# Minibinder replacements against a DjlA N-terminal domain-containing protein

The target is the co-chaperone DjlA N-terminal domain-containing protein from unclassified Acidobacteriota.

Target sequence: MDEALLALLIGAMNANDHVSPEEGARAHNIIWSMRRFRRKSGETVERLIERMRQLIEEHGPERAVAAAARALPARLRKSAFAVAADLVLTDGRLEGSERRYLIALGHGLTLDSKIINGILEVMRVKNAI

Starting binder: RNKSELLSRMKRIFFSLLKILEENGGDGEEREPFLLVMLVIFYRIFSFKFPGDEEEFFFFMSN

Modelled complex:
């Protein structure tokens, strides 16, 4: 939710003399939560980007995925691959080079070929609509 | 295959995941490894589609 829009709505509420103290407190909590989320999100993103740069420098871009994925259980590695495949395939048909890269990505995530091909087939069926 | 469209979609997905994982009340323990994997994956996809423009990816994801 846009912080500026919410602030305008809260301002309009406060201009009404009938706004209860409870409503005002709730509105302020929403604004502070949004500000806290944006600040914390920015700090988290900066830390993750620095960690990503370190992994790429240390392992190279091809191996960095495997290095980052060491802490993930298989179900989350499957989820990560599905998001990646959807991102790539949404932009058009699956070309040979894109398919090869997605297969290599899936193997970098230590996924079985059967799982990789199954997810790619689901994305192909989904995009045929 | 617009570079800006890909970056915008990557950013929307990444921040949606960040928000969902933060709202689940989990510590950074589960959230950060998954988000790190997604970020590295997005970097690979971007580098594959737009080789040579990798600094633009870092800049865009940093806001």
């Amino acid at each position: 939710m846009d912080e500026a829009l919410l602030a305008l709505l809260i301002g309009a509420m406060n201009a009404n003399d009938h706004v209860s103290p409870e409503e005002g407190a709730r509105a302020h909590n929403i604004i502070w939560s949004m500000r806290r989320f944006r600040r914390k999100s920015g700090e988290t993103v900066e830390r993750l980007i620095e960690r990503m740069r370190q992994l790429i420098e240390e392992h190279g871009p091809e191996r960095a995925v495997a290095a980052a994925a060491r802490a993930l259980p298989a179900r989350l590695r499957k989820s990560a691959f599905a998001v990646a495949a959807d991102l790539v395939l949404t932009d058009g048909r699956l070309e040979g080079s894109e398919r090869r890269y997605l297969i290599a990505l899936g193997h970098g995530l230590t996924l079985d070929s059967k799982i990789i091909n199954g997810i790619l087939e689901v994305m192909r069926v989904k995009n045929a609509i | 295959r617009n570079k800006s469209e890909l970056l915008s979609r990557m950013k929307r997905i990444f921040f949606s995941l960040l928000k969902i994982l933060e709202e689940n009340g989990g510590d950074g323990e589960e959230r950060e490894p998954f988000l790190l994997v997604m970020l590295v994956i997005f970097y690979r996809i971007f580098s594959f589609k737009f080789p040579g423009d990798e600094e633009e990816f870092f800049f865009f994801m940093s806001n």

All structures and binding effects here are computed estimates that only experiments could confirm.

## M10Y/L35I/K49L

M10Y/L35I/K49L weakens predicted affinity, so the starting binder remains the parent, the design each step builds on. Binder positions 10 and 35 still rest against target L87 and L48, respectively. Leucine at 49, however, cannot keep lysine's salt bridges to target D91 and E98. Losing a polar partner for this acidic patch is a plausible cost, though the replacements are not separated.

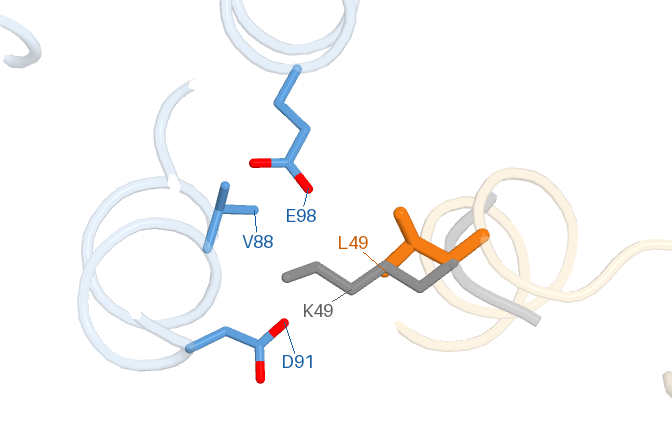
K49L, with the old side chain in gray, the new one in orange and target V88, D91 and E98 in blue. Dashes in these pictures mark polar contacts in a single prediction; only those that persist from model to model count as bonds in the text.

## L6F/M38F/E55Q

The binder receives L6F/M38F/E55Q, and predicted binding declines. The phenylalanines keep the old partners, target L87 for position 6 and A80 and V83 for 38, while Q55 loses the salt bridge to target R53. Binder F34 also leaves target A80, which may reflect crowding by the ring at 38. The parent stays.

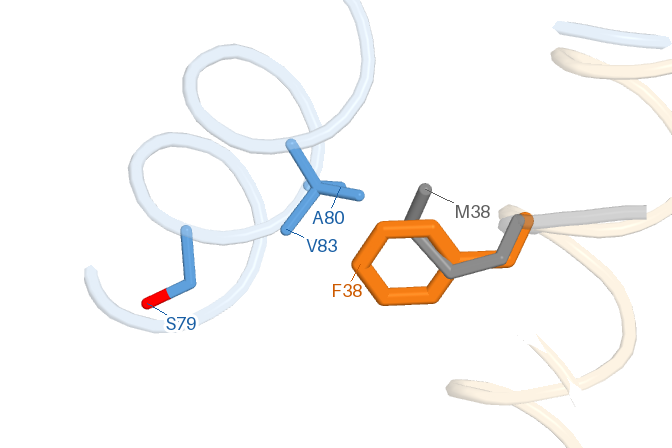
M38F beside target S79, A80 and V83.

## R1Y/F42L/K49A

R1Y/F42L/K49A is predicted to make a worse binder and is dropped. Binder Y1 gains packing against target L87 and D91 and a backbone hydrogen bond to D91. These gains are probably outweighed by losses: the smaller L42 gives up most of phenylalanine's contact with target V83 and L87, and A49 cannot bridge to target D91 and E98.

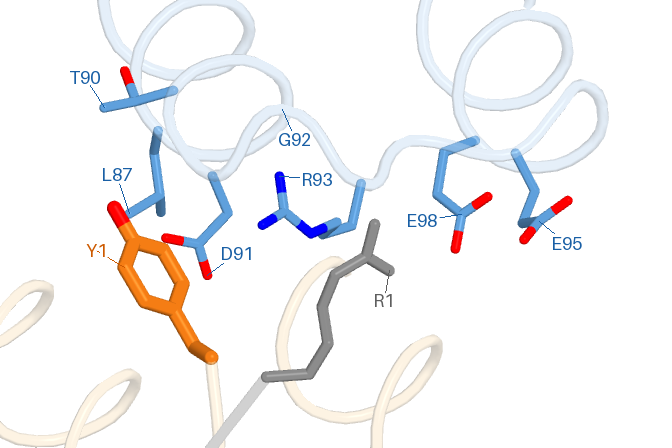
R1Y among target residues including L87, T90 and D91.

## L36Q

Predicted binding after L36Q is about unchanged, and the parent stays. Leucine lies against target R51, M52, L55 and A68. Glutamine keeps R51 and L55 and adds target L48, including a hydrogen bond to its backbone, which may offset the lost nonpolar contact.

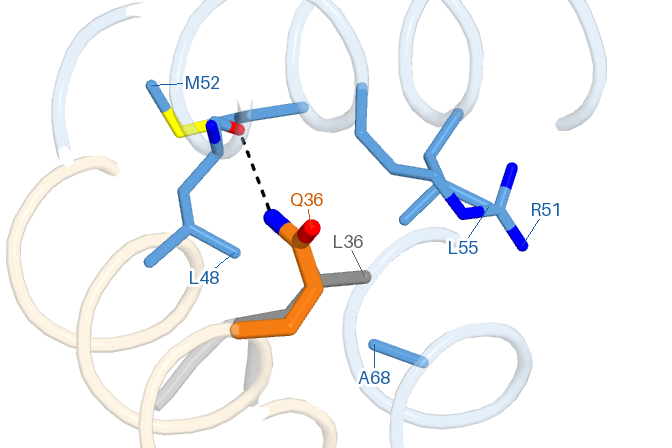
L36Q with target L48, R51, M52, L55 and A68.

## I13T/K49Y

Computationally, the binder carrying I13T/K49Y binds better than the parent and takes its place. Binder Y49 trades the salt bridges to target D91 and E98 for a hydrogen bond and packing with E98, while position 13 stays marginal. Binder R1 and R44 gain hydrogen bonds to the target backbone at V88 and P61. Tyrosine may suit this site by offering both a hydroxyl and a broad ring, but its effect is not isolated.

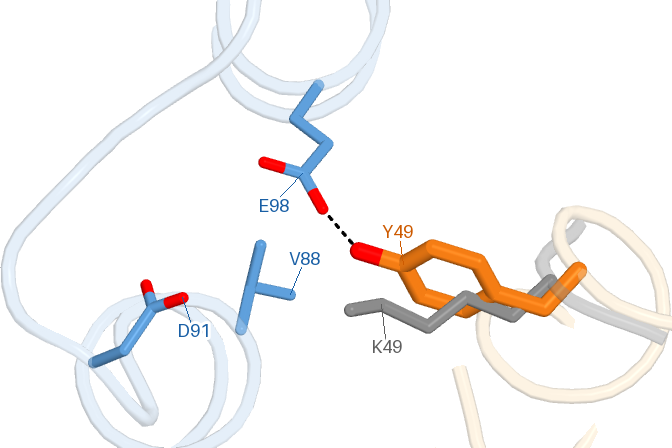
K49Y beside target V88, D91 and E98.

## K19R

With K19R, affinity is expected to stay put. Arginine settles against target F37, whereas the parent's lysine has no lasting contact. Its flat guanidinium group can suit an aromatic neighbor, but no clear benefit follows and it is not kept.

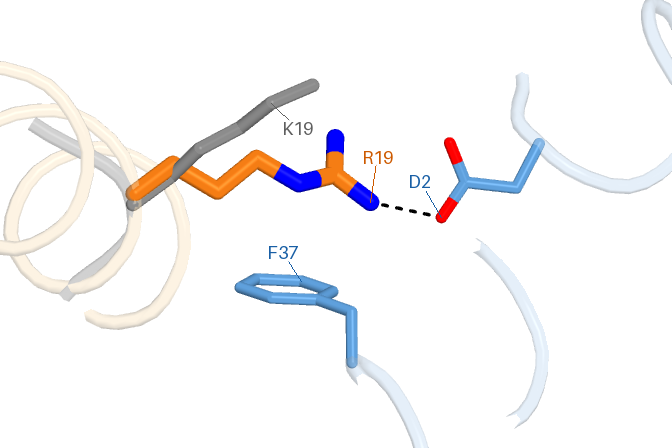
K19R with target D2 and F37.

## L36M/V37R/F48W

L36M/V37R/F48W greatly weakens predicted affinity and is discarded. Binder V37 sits among nonpolar target A68, A69 and L72, and arginine brings bulk and charge to much the same spot, a likely source of the penalty. Nearby, binder F34 shifts from target S79 and A80 toward L76. Binder M36 also exchanges target L55 and A68 for L48, while W48 keeps its predecessor's partners.

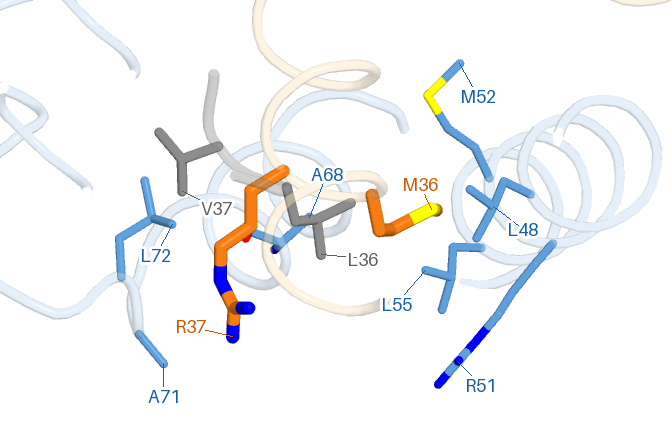
L36M/V37R among target residues including L48, M52, A68, A71 and L72.

## L39Q/E55Q

The binder receives L39Q/E55Q, with no real change in predicted binding. Q39 loosens leucine's packing against target L48 and I49, and Q55 gives up the salt bridge to target R53. The contacts do not explain why these losses are tolerated. The parent stays.

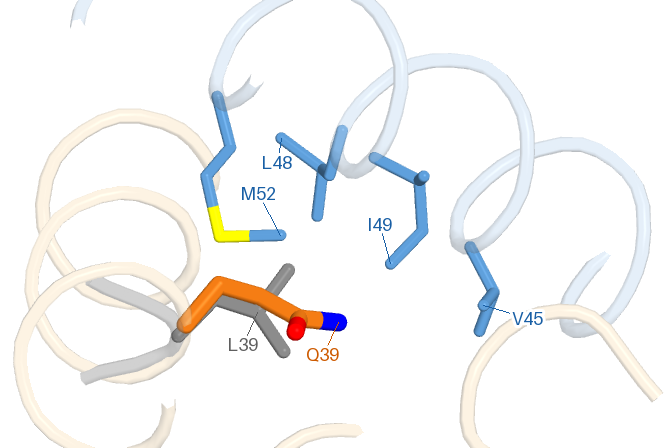
L39Q near target V45, L48, I49 and M52.

## R44S

R44S is predicted to make a better binder, which becomes the parent. Arginine contacts target P61 and E62 and has a backbone hydrogen bond to target Y101. Serine gives up P61 and E62 and hydrogen-bonds to Y101, which binder I45 now also rests against. A small polar side chain may let this part of the helix fit more closely around the target's tyrosine.

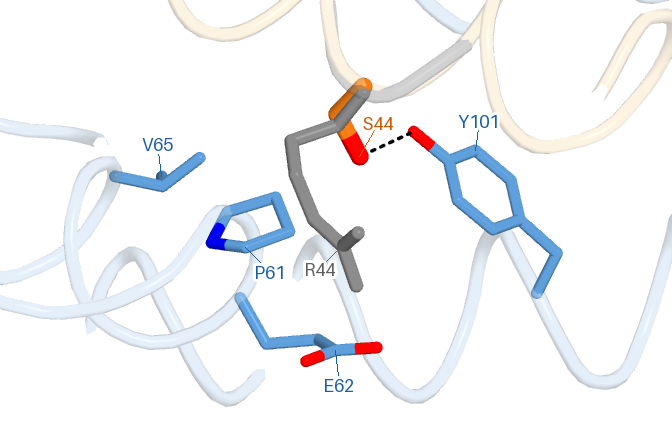
R44S with target P61, E62, V65 and Y101.

## L18F/Y43S

Modelled binding after L18F/Y43S is essentially unchanged, so neither is kept. Binder F18 extends its contact from target S41 to F37 and T44, whereas the short S43 only grazes target I56, which tyrosine covers. The gain and loss may cancel, or both may matter little.

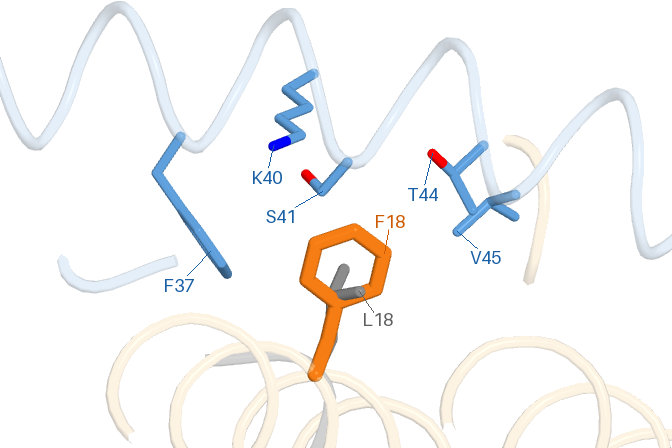
L18F among target residues including F37, S41 and T44.

## I41F/F42D/F58M

In the computation, I41F/F42D/F58M binds less favorably than the parent and is dropped. Binder D42 puts a charge where phenylalanine covers nonpolar target V83 and L87, a likely mismatch. Binder F41 keeps target L105 and L109 but moves from V65 and A80 to F81 and A84, which may also matter. Binder M58 retains target M52 and R53.

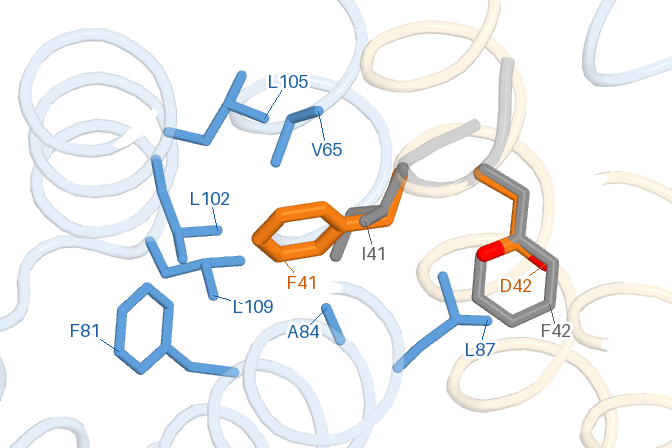
I41F/F42D among target residues including F81, A84, L87, L105 and L109.

## F14I/E30Q

With F14I/E30Q, predicted affinity holds steady, and the parent stays. Binder position 14 only skims the target before and after. Q30 keeps target L76 but loses P73 and the salt bridge to R75, suggesting that this charge pair contributes little.

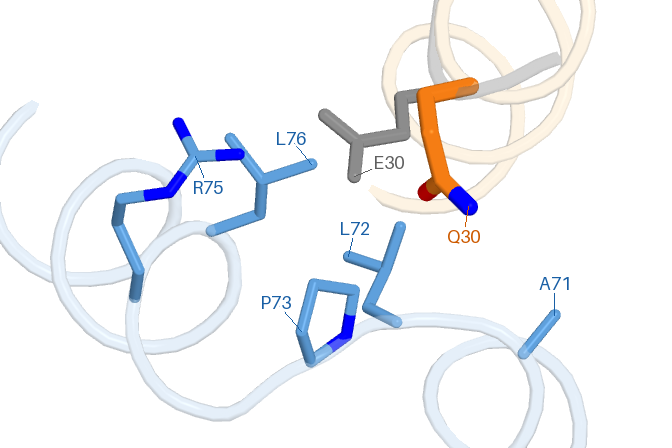
E30Q near target residues including P73, R75 and L76.

## R9I/V40W

R9I/V40W lowers predicted affinity and is not kept. Binder I9 still touches target L87 but cannot make arginine's hydrogen bond to its backbone. W40 adds target P61 to valine's partners M52, A64 and V65, while neighboring binder I41 loses V65. The lost bond, an oversized ring or both could be responsible.

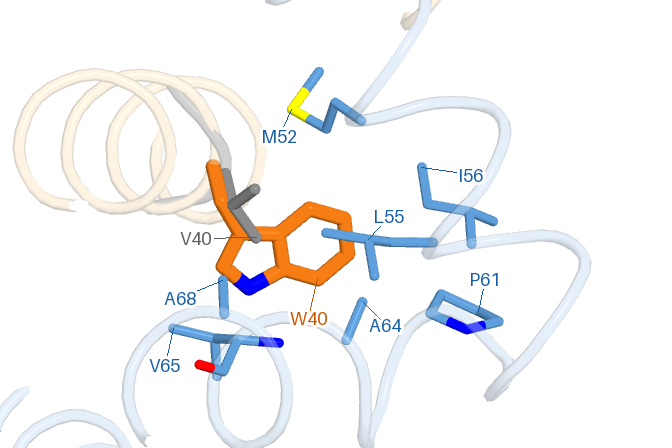
V40W among target residues including M52, P61, A64 and V65.

## I41V/F48W

The binder receives I41V/F48W, and computed binding stays level, leaving the parent in place. The shorter V41 keeps target V65 and L105 but loses A80 and L109. W48 covers target S97, E98 and Y101, as phenylalanine does. Its tolerance here points toward the other replacements as the cause of the large decline with L36M/V37R/F48W.

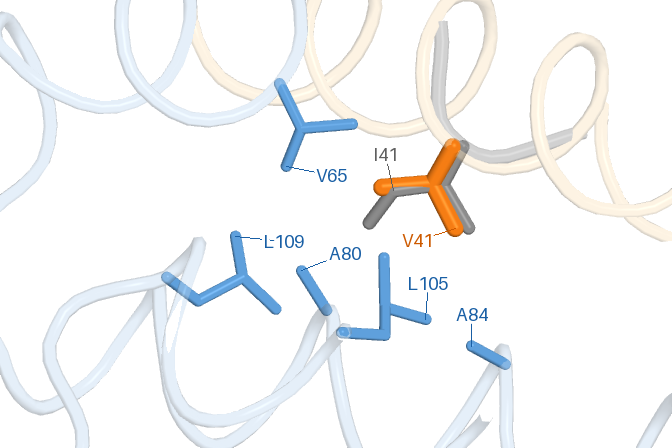
I41V with target V65, A80, A84, L105 and L109.

## G26I

Predicted binding after G26I is about the same. Isoleucine reaches from a binder loop to target L76, where glycine makes no stable contact. The added nonpolar contact may be too peripheral to help, and the parent stays.

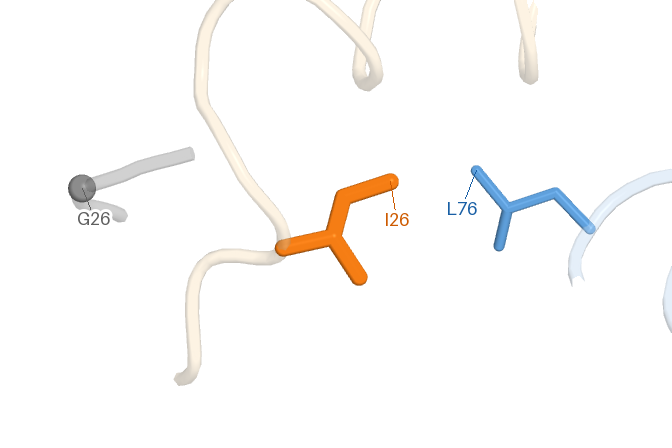
G26I beside target L76, with the old binder laid onto the new pose.

## P33A/V40L/F58L

Computationally, P33A/V40L/F58L binds more favorably and becomes the parent. Binder L40 keeps target M52, A64 and V65 and also reaches I56, perhaps filling the site without tryptophan's bulk. Binder A33 loses most contact with target A71, but removing proline may steady the helix. L58 keeps target M52 and releases R53. No single replacement can take the credit.

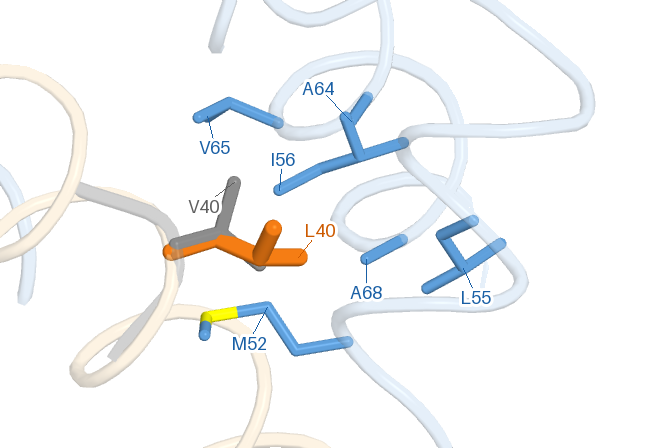
V40L among target residues including M52, I56, A64 and V65.

## G28P/L58F

With G28P/L58F, affinity is expected to remain similar, and the parent stays. Binder position 28 has no lasting target contact either way. Restoring F58 adds target I49 and R53 without evident benefit, which suggests that the preceding gain owes more to P33A or V40L than to F58L.

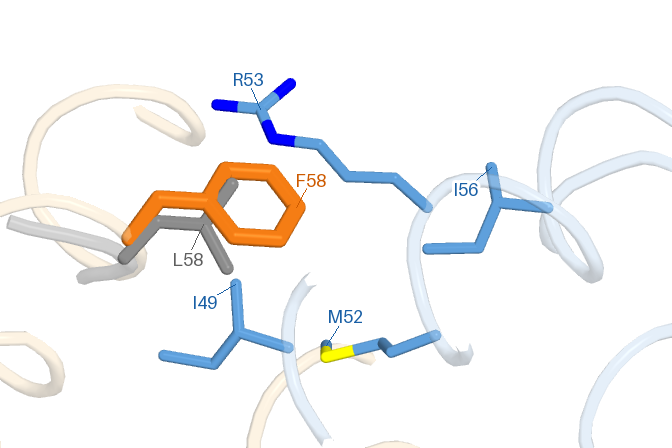
L58F with target I49, M52, R53 and I56.

## E55K

E55K leaves predicted affinity about as it is and is not kept. Reversing the charge removes the salt bridge to target R53, and lysine finds no steady partner. That bridge appears dispensable, perhaps because water competes well for both charges.

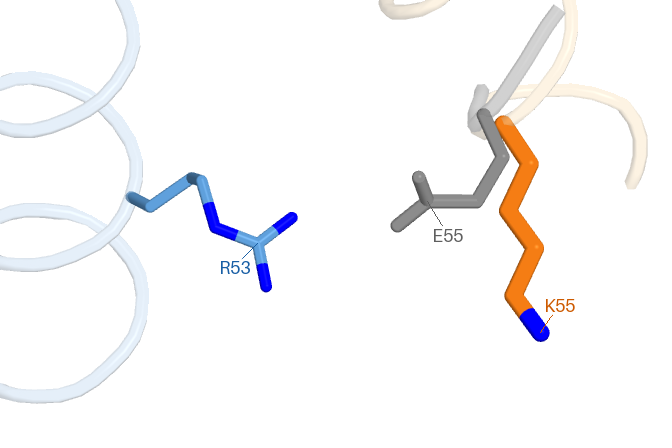
E55K near target R53.

## I13T/P33A/V40L/R44S/K49Y/F58L

The best design combines these replacements. It is predicted to bind far better than the start, and its interface is modelled with confidence.

Final binder: RNKSELLSRMKRTFFSLLKILEENGGDGEEREAFLLVMLLIFYSIFSFYFPGDEEEFLFFMSN

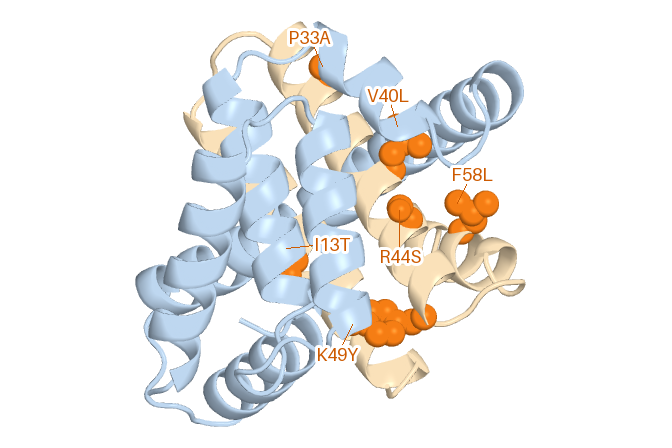
The final complex, with the target pale blue, the binder pale orange and side chains that differ from the start as orange spheres.

## What the target wants from a binder

The predictions favor a nonpolar face on the binder's second helix, sized to fit the target's helices. Binder F34, V37 and M38 cover the target surface around A68, L72 and A80. Binder L40 and I41 meet target M52, I56, V65 and L105, and F42 covers target V83 and L87. Most evidence comes from combined replacements, but it points to a small nonpolar residue at 37, medium aliphatic ones at 40 and 41, phenylalanine at 42, and possibly alanine over proline at 33.

Further along that helix, the predictions favor a small hydrogen-bonding residue at 44 for target Y101, the only gain traced to a single replacement. Either tested aromatic suits binder position 48, and 49 appears to want a hydrogen-bond donor for target E98, preferably tyrosine.

Designs fare worse in prediction when they include charge at 37 or 42, large rings at 38 or 40, leucine at 42, or a purely nonpolar side chain at 49. Extra contacts at binder positions 18, 19 and 26 bring no evident gain, and the salt bridges from 30 and 55 appear optional.